Biochemist: What are we starting from?

Structural biologist: The target is a phospholipase D-like domain-containing protein from Gammaproteobacteria.

Target sequence: MTDLYTNRNSRQDFVKHAFTHHIQNNMDIFIASAFFTEFNVIDSLLEKGCHIRIIVRLGFPTSPFALEKLLSHKNVEARFFTNNSFHPKLYIFGDSSLLVGSANLTNAALLTNQEVMVSLNSEDHRFEELTSLFSNYWESANVLSKEAIKDYKLSLIH

Starting binder: MVEKIVEYMKKNGSDEDLIQVVSDMEGKTVKEIFRGIFAALQKKGYEISEAFYDYLMKLYEEEQ

Folding the sequences together gives this model.
């Protein structure tokens, strides 16, 4: 039984495994990750019929290619901040559990970096506090668009 | 670092101009080299390929 994901011990200890273990078909998924480069996890959730709300920072190293893929899917709503202080790593799996800790949505964080992530179920009093925090982020975040991605690509020069 | 990136670029058929930009960045961080590559490609009207971006991101993550 894994409440802890560290990328050290077994396949079940990989952060990526949390995105299999906690997922049910047609689940609503809420993601706030400062950096986003790994679309394959999103794609696997979409294959299960999940609906995704994702908030990222438009700042290096977030991938403009991964962002473009988000916009191509109707079951994905994507928003962003440009502010360097936006640094959460919060993954909410419907109304049943969530994952919080060190790991951004990147291949290294999911599989190879030494990470510390903890899951909470809905019986934890902090579950509601963290889902409310996501809602506050969501309400403040800017809607992702092709124009925003174009501007982000230009900002990578500077 | 620069040598690794230049070797990758040569193996993947990058323009000599672009390779020279990176070659001139000895001692710079992966992030600084990335910005130089992106700027040089923008000047030519090109976008960085996803594969090249992913390669540089891999190097950036290893530096952390």
């Amino acid at each position: 039984m894994t409440d802890l994901y560290t990328n050290r011990n077994s396949r079940q200890d990989f952060v990526k495994h949390a995105f299999t273990h906690h997922i049910q078909n047609n689940m609503d998924i809420f993601i706030a990750s400062a950096f986003f480069t790994e679309f394959n996890v999103i794609d696997s959730l979409l294959e299960k019929g999940c609906h995704i709300r994702i908030i990222v920072r438009l700042g290096f190293p977030t991938s403009p290619f991964a962002l473009e893929k988000l916009l191509s899917h109707k079951n994905v709503e994507a928003r962003f901040f440009t502010n360097n202080s936006f640094h959460p790593k919060l993954y909410i799996f419907g109304d049943s559990s969530l994952l919080v800790g060190s790991a951004n949505l990147t291949n290294a964080a999911l599989l190879t970096n030494q990470e510390v992530m903890v899951s909470l179920n809905s019986e934890d009093h902090r579950f509601e506090e963290l889902t409310s925090l996501f809602s506050n982020y969501w309400e403040s975040a800017n809607v992702l668009s092709k124009e925003a991605i174009k501007d982000y690509k230009l900002s990578l020069i500077h | 670092m620069v040598e690794k990136i230049v070797e990758y670029m040569k193996k993947n058929g990058s323009d000599e101009d672009l390779i020279q930009v990176v070659s001139d960045m000895e001692g710079k961080t992966v992030k600084e080299i990335f910005r130089g590559i992106f700027a040089a490609l923008q000047k030519k009207g090109y976008e960085i390929s996803e594969a090249f971006y992913d390669y540089l991101m891999k190097l950036y993550e290893e530096e952390q």

This helical minibinder has 64 residues and no reliably defined position on the target. Every structure and binding effect here comes from computation, not measurement.

Biochemist: What does M57D + E61Q do to the binder?

Structural biologist: It is predicted to bind more weakly. In helix 4, a hydrophobic methionine becomes an acid and a glutamate loses its charge. Neither design docks convincingly, so contacts offer no explanation. The starting design remains our template, the best so far and the base for each mutant.

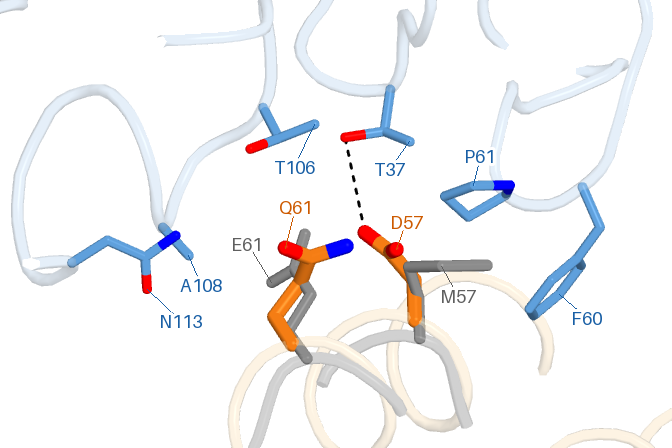
M57D + E61Q near target Thr37, Phe60, Pro61 and Thr106, with old side chains gray, new ones orange and target residues blue. Dashes in these pictures mark polar contacts in a single prediction; only those that persist from model to model count as bonds in the text.

Biochemist: And E50T + Y60R?

Structural biologist: A poorer predicted binder. Helix 4 gives up an acid and an aromatic ring, and its placement stays uncertain.

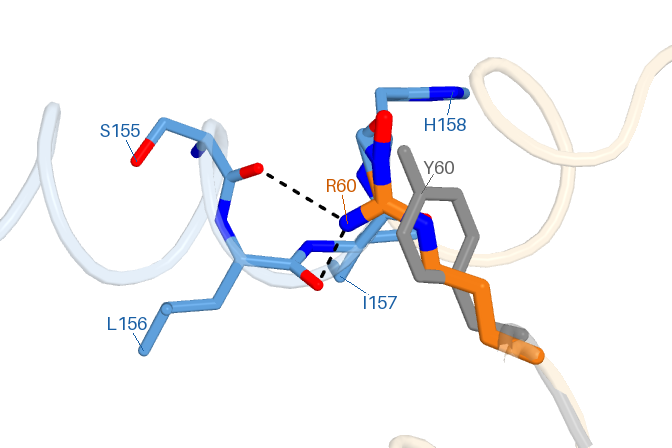
Y60R near target Ser155 to His158, with the old binder overlaid on the new pose.

Biochemist: How about K31R + Y60V?

Structural biologist: Predicted binding is about the same. Helix 3 keeps its positive charge and helix 4 trades a ring for a small branched side chain. No clear pose emerges, and the template stays.

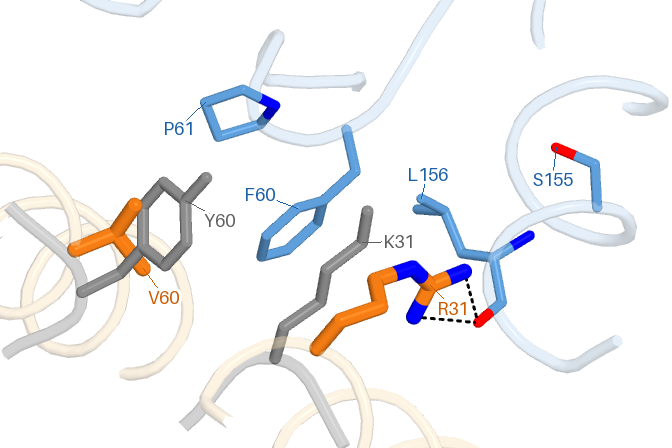
K31R + Y60V near target Phe60, Pro61, Ser155 and Leu156.

Biochemist: What comes of E50D + Y53F?

Structural biologist: The modelled interaction gets weaker. Both helix 4 edits are conservative, shortening an acid and removing a hydroxyl, but without a dependable pose I cannot say which matters.

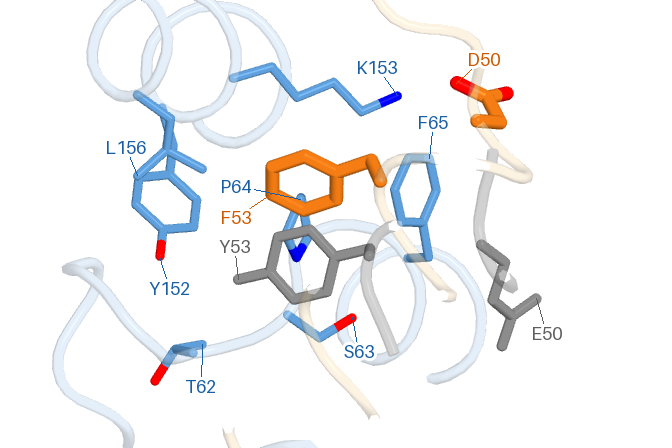
E50D + Y53F near target Thr62 to Phe65 and Leu156.

Biochemist: And Q42E + Y53S?

Structural biologist: This mutant is predicted to bind more weakly. It adds a negative charge to helix 3 and strips a ring from helix 4, with no trustworthy contacts to interpret.

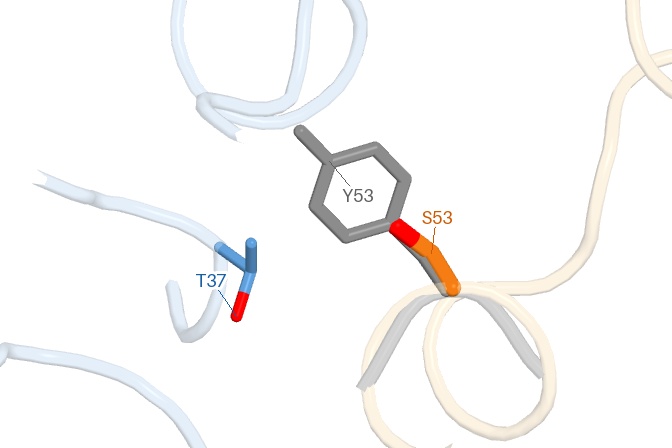
Y53S near target Thr37, with the old binder overlaid on the new pose.

Biochemist: What about E50W alone?

Structural biologist: It is a poorer predicted binder. Tryptophan does not stand in for the binder's Glu50, though the unsettled pose leaves the reason open.

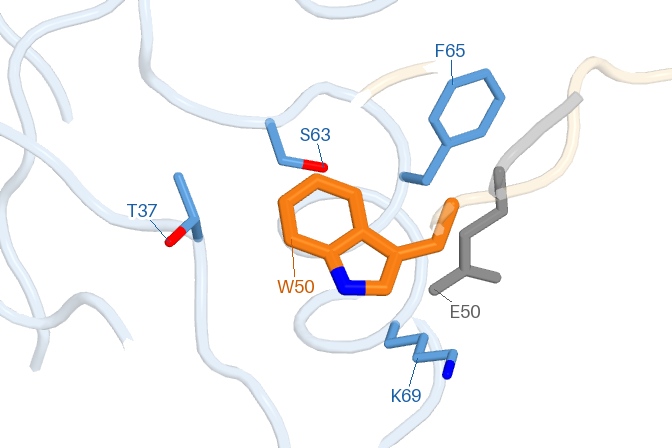
E50W near target Thr37, Ser63, Phe65 and Lys69.

Biochemist: How does E47R + Y60F fare?

Structural biologist: The modelled interaction weakens. A charge is reversed in the loop before helix 4, and the binder's Tyr60 loses its hydroxyl. The docking is still too uncertain to explain it.

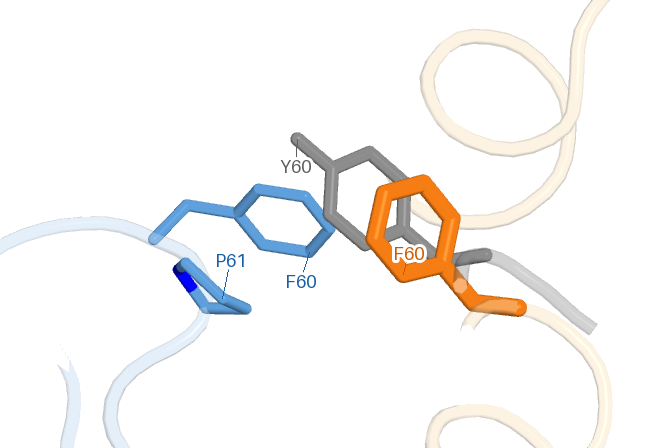
Y60F near target Phe60 and Pro61.

Biochemist: What does K58D do?

Structural biologist: The mutant is predicted to bind more tightly, and it becomes the template. The binder now takes a definite position, with Asp58 in helix 4 hydrogen-bonding to the target's Asn107. That residue lies at the start of a helix, where amide groups and the helix dipole often favor a short carboxylate over a lysine, which plausibly explains the gain.

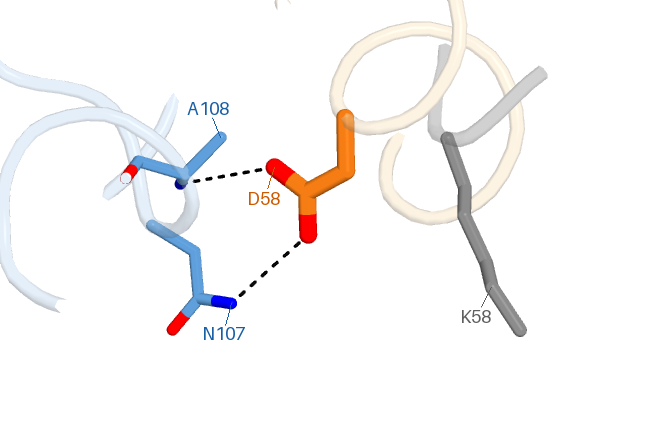
K58D near target Asn107 and Ala108.

Biochemist: From there, what about D54E + Y60E?

Structural biologist: It is predicted to bind far more weakly, and the defined pose disappears. In the template, Asp54 only grazes target Thr37 and Ser63, while Tyr60 rests against target Phe60 and Pro61. A charge is probably a poor match for those nonpolar rings, but the longer acid at 54 could contribute too.

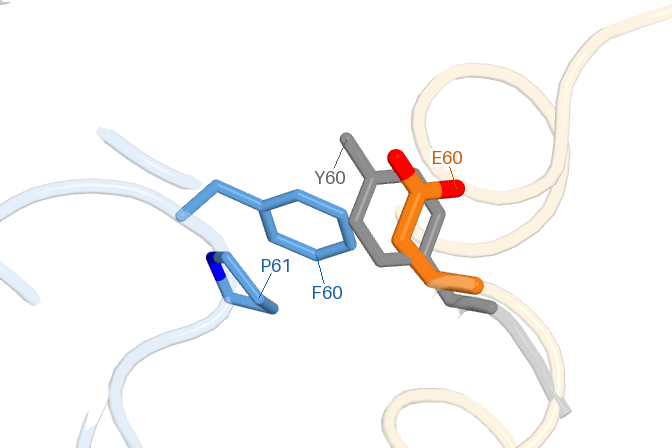
Y60E near target Phe60 and Pro61.

Biochemist: And Y53W?

Structural biologist: A poorer predicted binder, with no settled placement. The binder's Tyr53 lies along target Thr62, Ser63, Pro64 and Phe65, and hydrogen-bonds to the backbone of Pro61 and Thr62. Tryptophan is also aromatic, but it is bulkier and has no hydroxyl, so it probably cannot reproduce that combination of fit and bonding.

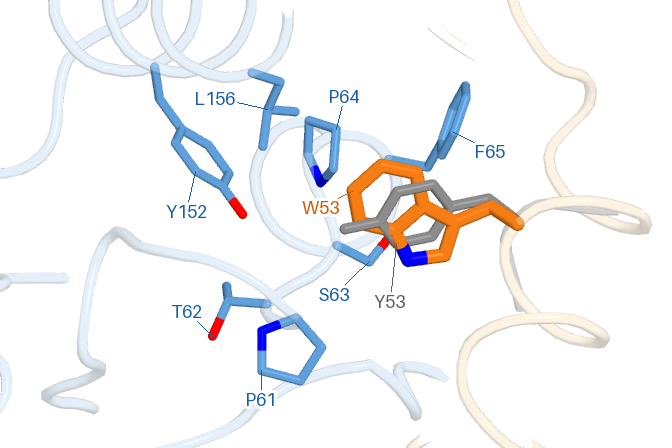
Y53W near target Pro61 to Phe65, Tyr152 and Leu156.

Biochemist: What happens with I48S + E63F?

Structural biologist: The modelled interaction gets much weaker, and the pose is lost. The binder's Ile48, in the loop, leans on target Phe65, whereas its Glu63 makes no lasting contact. Serine would offer that ring little hydrophobic cover. This is the likelier cause, though the pair does not prove it.

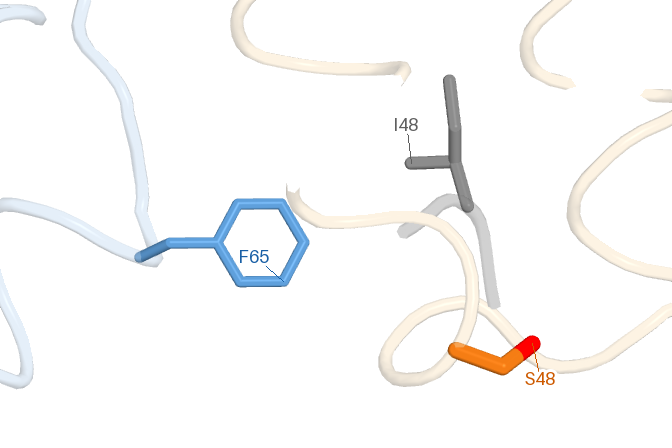
I48S near target Phe65, with the mutant overlaid on the earlier design's pose.

Biochemist: How about D54E + E61R?

Structural biologist: It is a far poorer predicted binder, with no reliable docking. The binder's Glu61 hydrogen-bonds to target Asn104 and Thr106. It also sits near target Glu115, so arginine might seem attractive, but it cannot accept hydrogen bonds as a carboxylate does. However, both mutants carrying D54E fare badly, so that edit is also suspect.

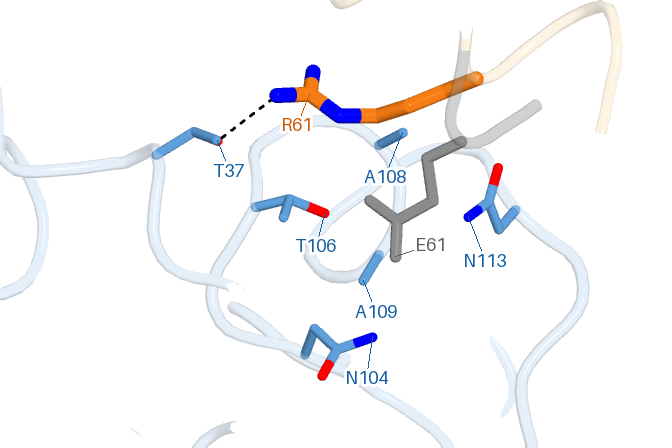
E61R near target Asn104, Thr106, Ala108 and Asn113.

Biochemist: What is the effect of E50A?

Structural biologist: Predicted binding is far weaker, and the binder loses its defined position. Its Glu50 lies against target Phe65 and forms a salt bridge with Lys69. Alanine has neither the reach nor the charge, and as this is the only edit, the glutamate appears to be an important anchor.

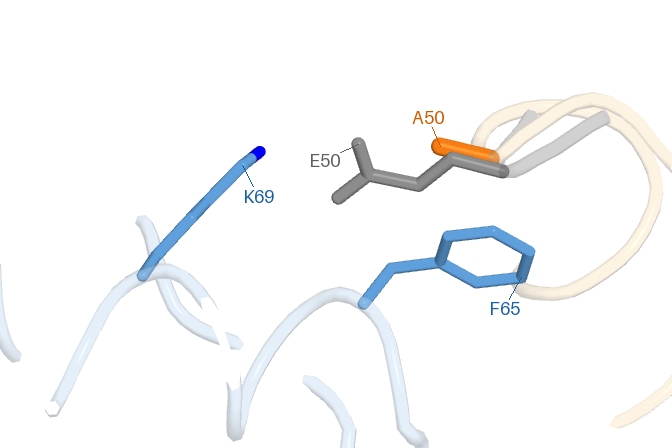
E50A near target Phe65 and Lys69, with the mutant overlaid on the earlier design's pose.

Biochemist: And F38M + A39R?

Structural biologist: The modelled interface improves greatly, and both edits join the template. They lie in helix 3, facing the end of the target chain. The binder's Phe38 touches target Leu156 and Ile157, while Met38 keeps only Ile157. Ala39 has no steady partner, but Arg39 hydrogen-bonds to the Ile157 backbone. Arginine's long reach suits exposed carbonyls, and flexible methionine may ease the fit, but their shares cannot be separated.

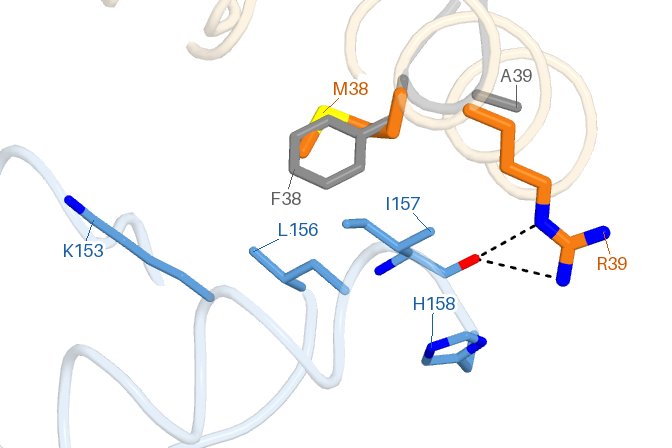
F38M + A39R near target Lys153, Leu156, Ile157 and His158.

Biochemist: What does Y53W + Y60F do on this template?

Structural biologist: The modelled interface deteriorates sharply. The binder's Trp53 still meets target Ser63, Pro64 and Phe65 and reaches Leu156, but the tyrosine's backbone hydrogen bonds are gone. The binder's new Phe60 touches the target's Phe60 but no longer Pro61.

Elsewhere, binder Val30 and Arg35 gain contacts with target Phe60 and Ile157, respectively, while Asp58 loses its bond to target Asn107 and Glu61 its bond to Asn104. The binder seems to shift, and the added packing apparently cannot repay the lost polar anchors.

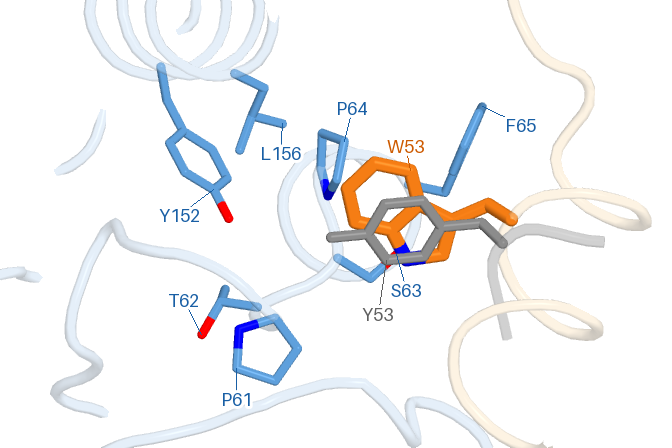
Y53W near target Pro61 to Phe65, Tyr152 and Leu156.

Biochemist: And Y53M + E61Q?

Structural biologist: It is predicted to bind much more weakly, with no credible pose. Methionine lacks the ring and hydroxyl that Tyr53 presents to the target's Pro61 to Phe65 stretch. Glutamine removes the charge from the residue bonding to target Asn104 and Thr106. Either change could be responsible.

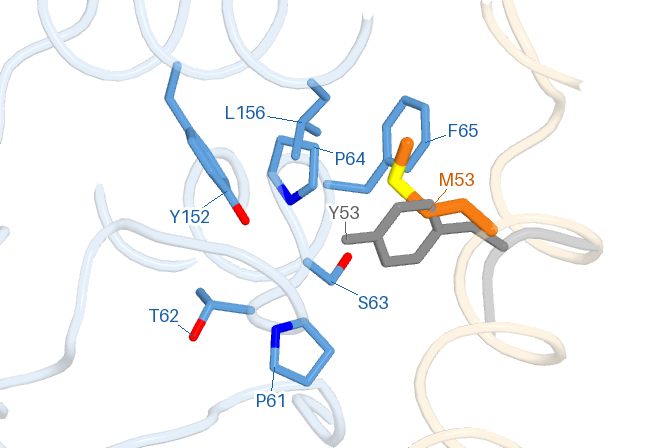
Y53M near target Pro61 to Phe65, Tyr152 and Leu156.

Biochemist: What about L41I + M57A?

Structural biologist: This is a far better predicted binder and becomes the template. Position 41 in helix 3 makes no persistent target contact as leucine or isoleucine. The binder's Met57 touches target Phe60 and Pro61, while Ala57 touches just Pro61, and Tyr53 now also nestles against target Phe60, Pro61 and Leu156.

A small, helix-friendly alanine may let the tyrosine settle closer, although Ile41 could help by adjusting the binder's own packing. Aspartate at 57 belongs to an earlier, poorer pair, so small size alone may not be enough.

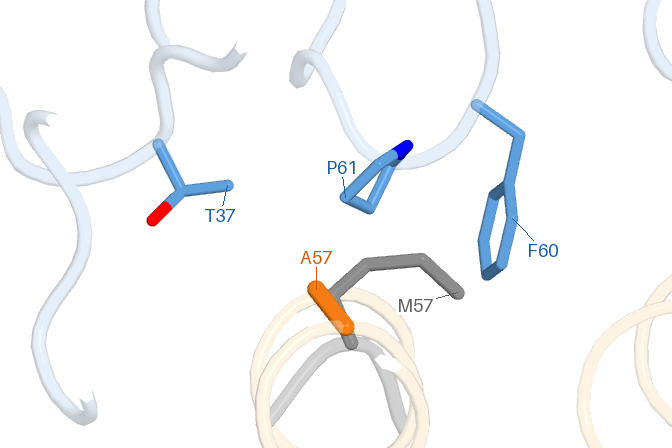
M57A near target Thr37, Phe60 and Pro61.

Biochemist: How does K31D + R39H turn out?

Structural biologist: The modelled interaction gets weaker. The binder's Lys31 lies against target Phe60, which the shorter Asp31 only brushes. Arg39, by now bonded to the backbone of target Ile157 and His158, gives way to a histidine that scarcely reaches Ile157. Binder Arg35 also loses its contact with His158. Both positions seem to prefer long, basic side chains, though they change together here.

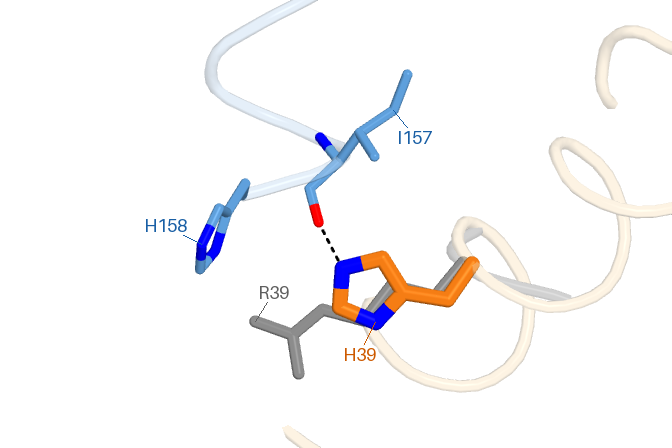
R39H near target Ile157 and His158.

Biochemist: And M38Y?

Structural biologist: Predicted binding is essentially unchanged, so Met38 stays. The tyrosine adds target Leu156 to the contact with Ile157. Meanwhile, binder Arg35 and Arg39 lose their backbone bonds to Leu156 and His158, respectively, and Tyr53 loses touch with Leu156. The gains and losses appear to cancel.

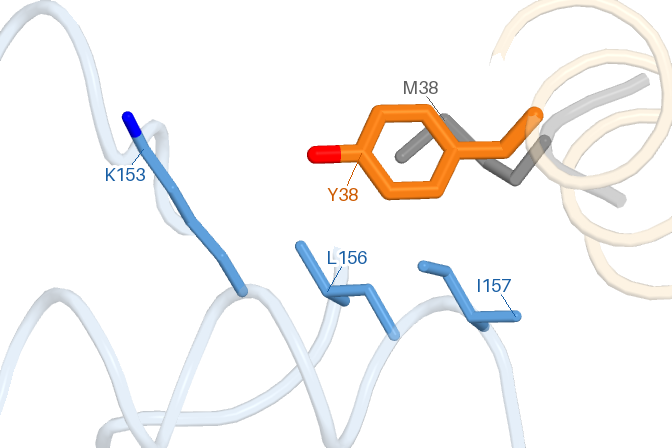
M38Y near target Lys153, Leu156 and Ile157.

Biochemist: Which design is best overall?

Structural biologist: The one carrying F38M + A39R + L41I + M57A + K58D. It is predicted to bind far more tightly than the starting design, in a well-defined pose.

Its sequence: MVEKIVEYMKKNGSDEDLIQVVSDMEGKTVKEIFRGIMRAIQKKGYEISEAFYDYLADLYEEEQ

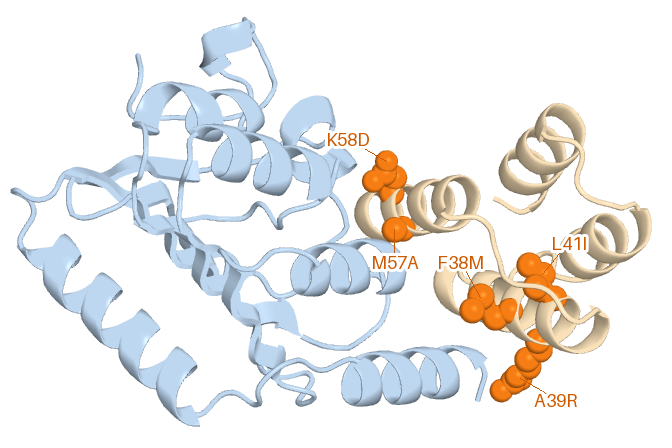
The final complex, with the target pale blue, the binder pale orange and side chains that differ from the start as orange spheres.

Biochemist: So what does this target want from a binder?

Structural biologist: The predictions favor a nonpolar center with well-placed polar anchors around it. Binder Tyr53 is central, covering target Phe60 to Phe65 and Leu156 while bonding to the backbone. Beside it, a small Ala57 meets target Pro61, and Tyr60 covers target Phe35, Phe60 and Pro61. Hydrophobic Ile48 shields target Phe65.

In helix 4, the predictions favor acids: Glu50 for target Lys69, Asp58 for Asn107 and the Ala108 backbone, and Glu61 for Asn104 and Thr106. In helix 3, they favor long donors, Arg35 and Arg39, for the target backbone from Ser155 to His158. Binder Lys31 and Phe34 rest on target Phe60, and Met38 and Gln42 on Ile157, with tyrosine also tolerated at 38.

The clearest things to avoid are tryptophan at binder position 53, alanine or tryptophan at 50, and lysine at 58. Paired edits also argue, less firmly, against serine at 48, glutamate at 54 or 60, losing the acid at 61, and shortening 31 or 39. In these models, extra bulk brings no advantage when it comes at the cost of hydrogen bonds.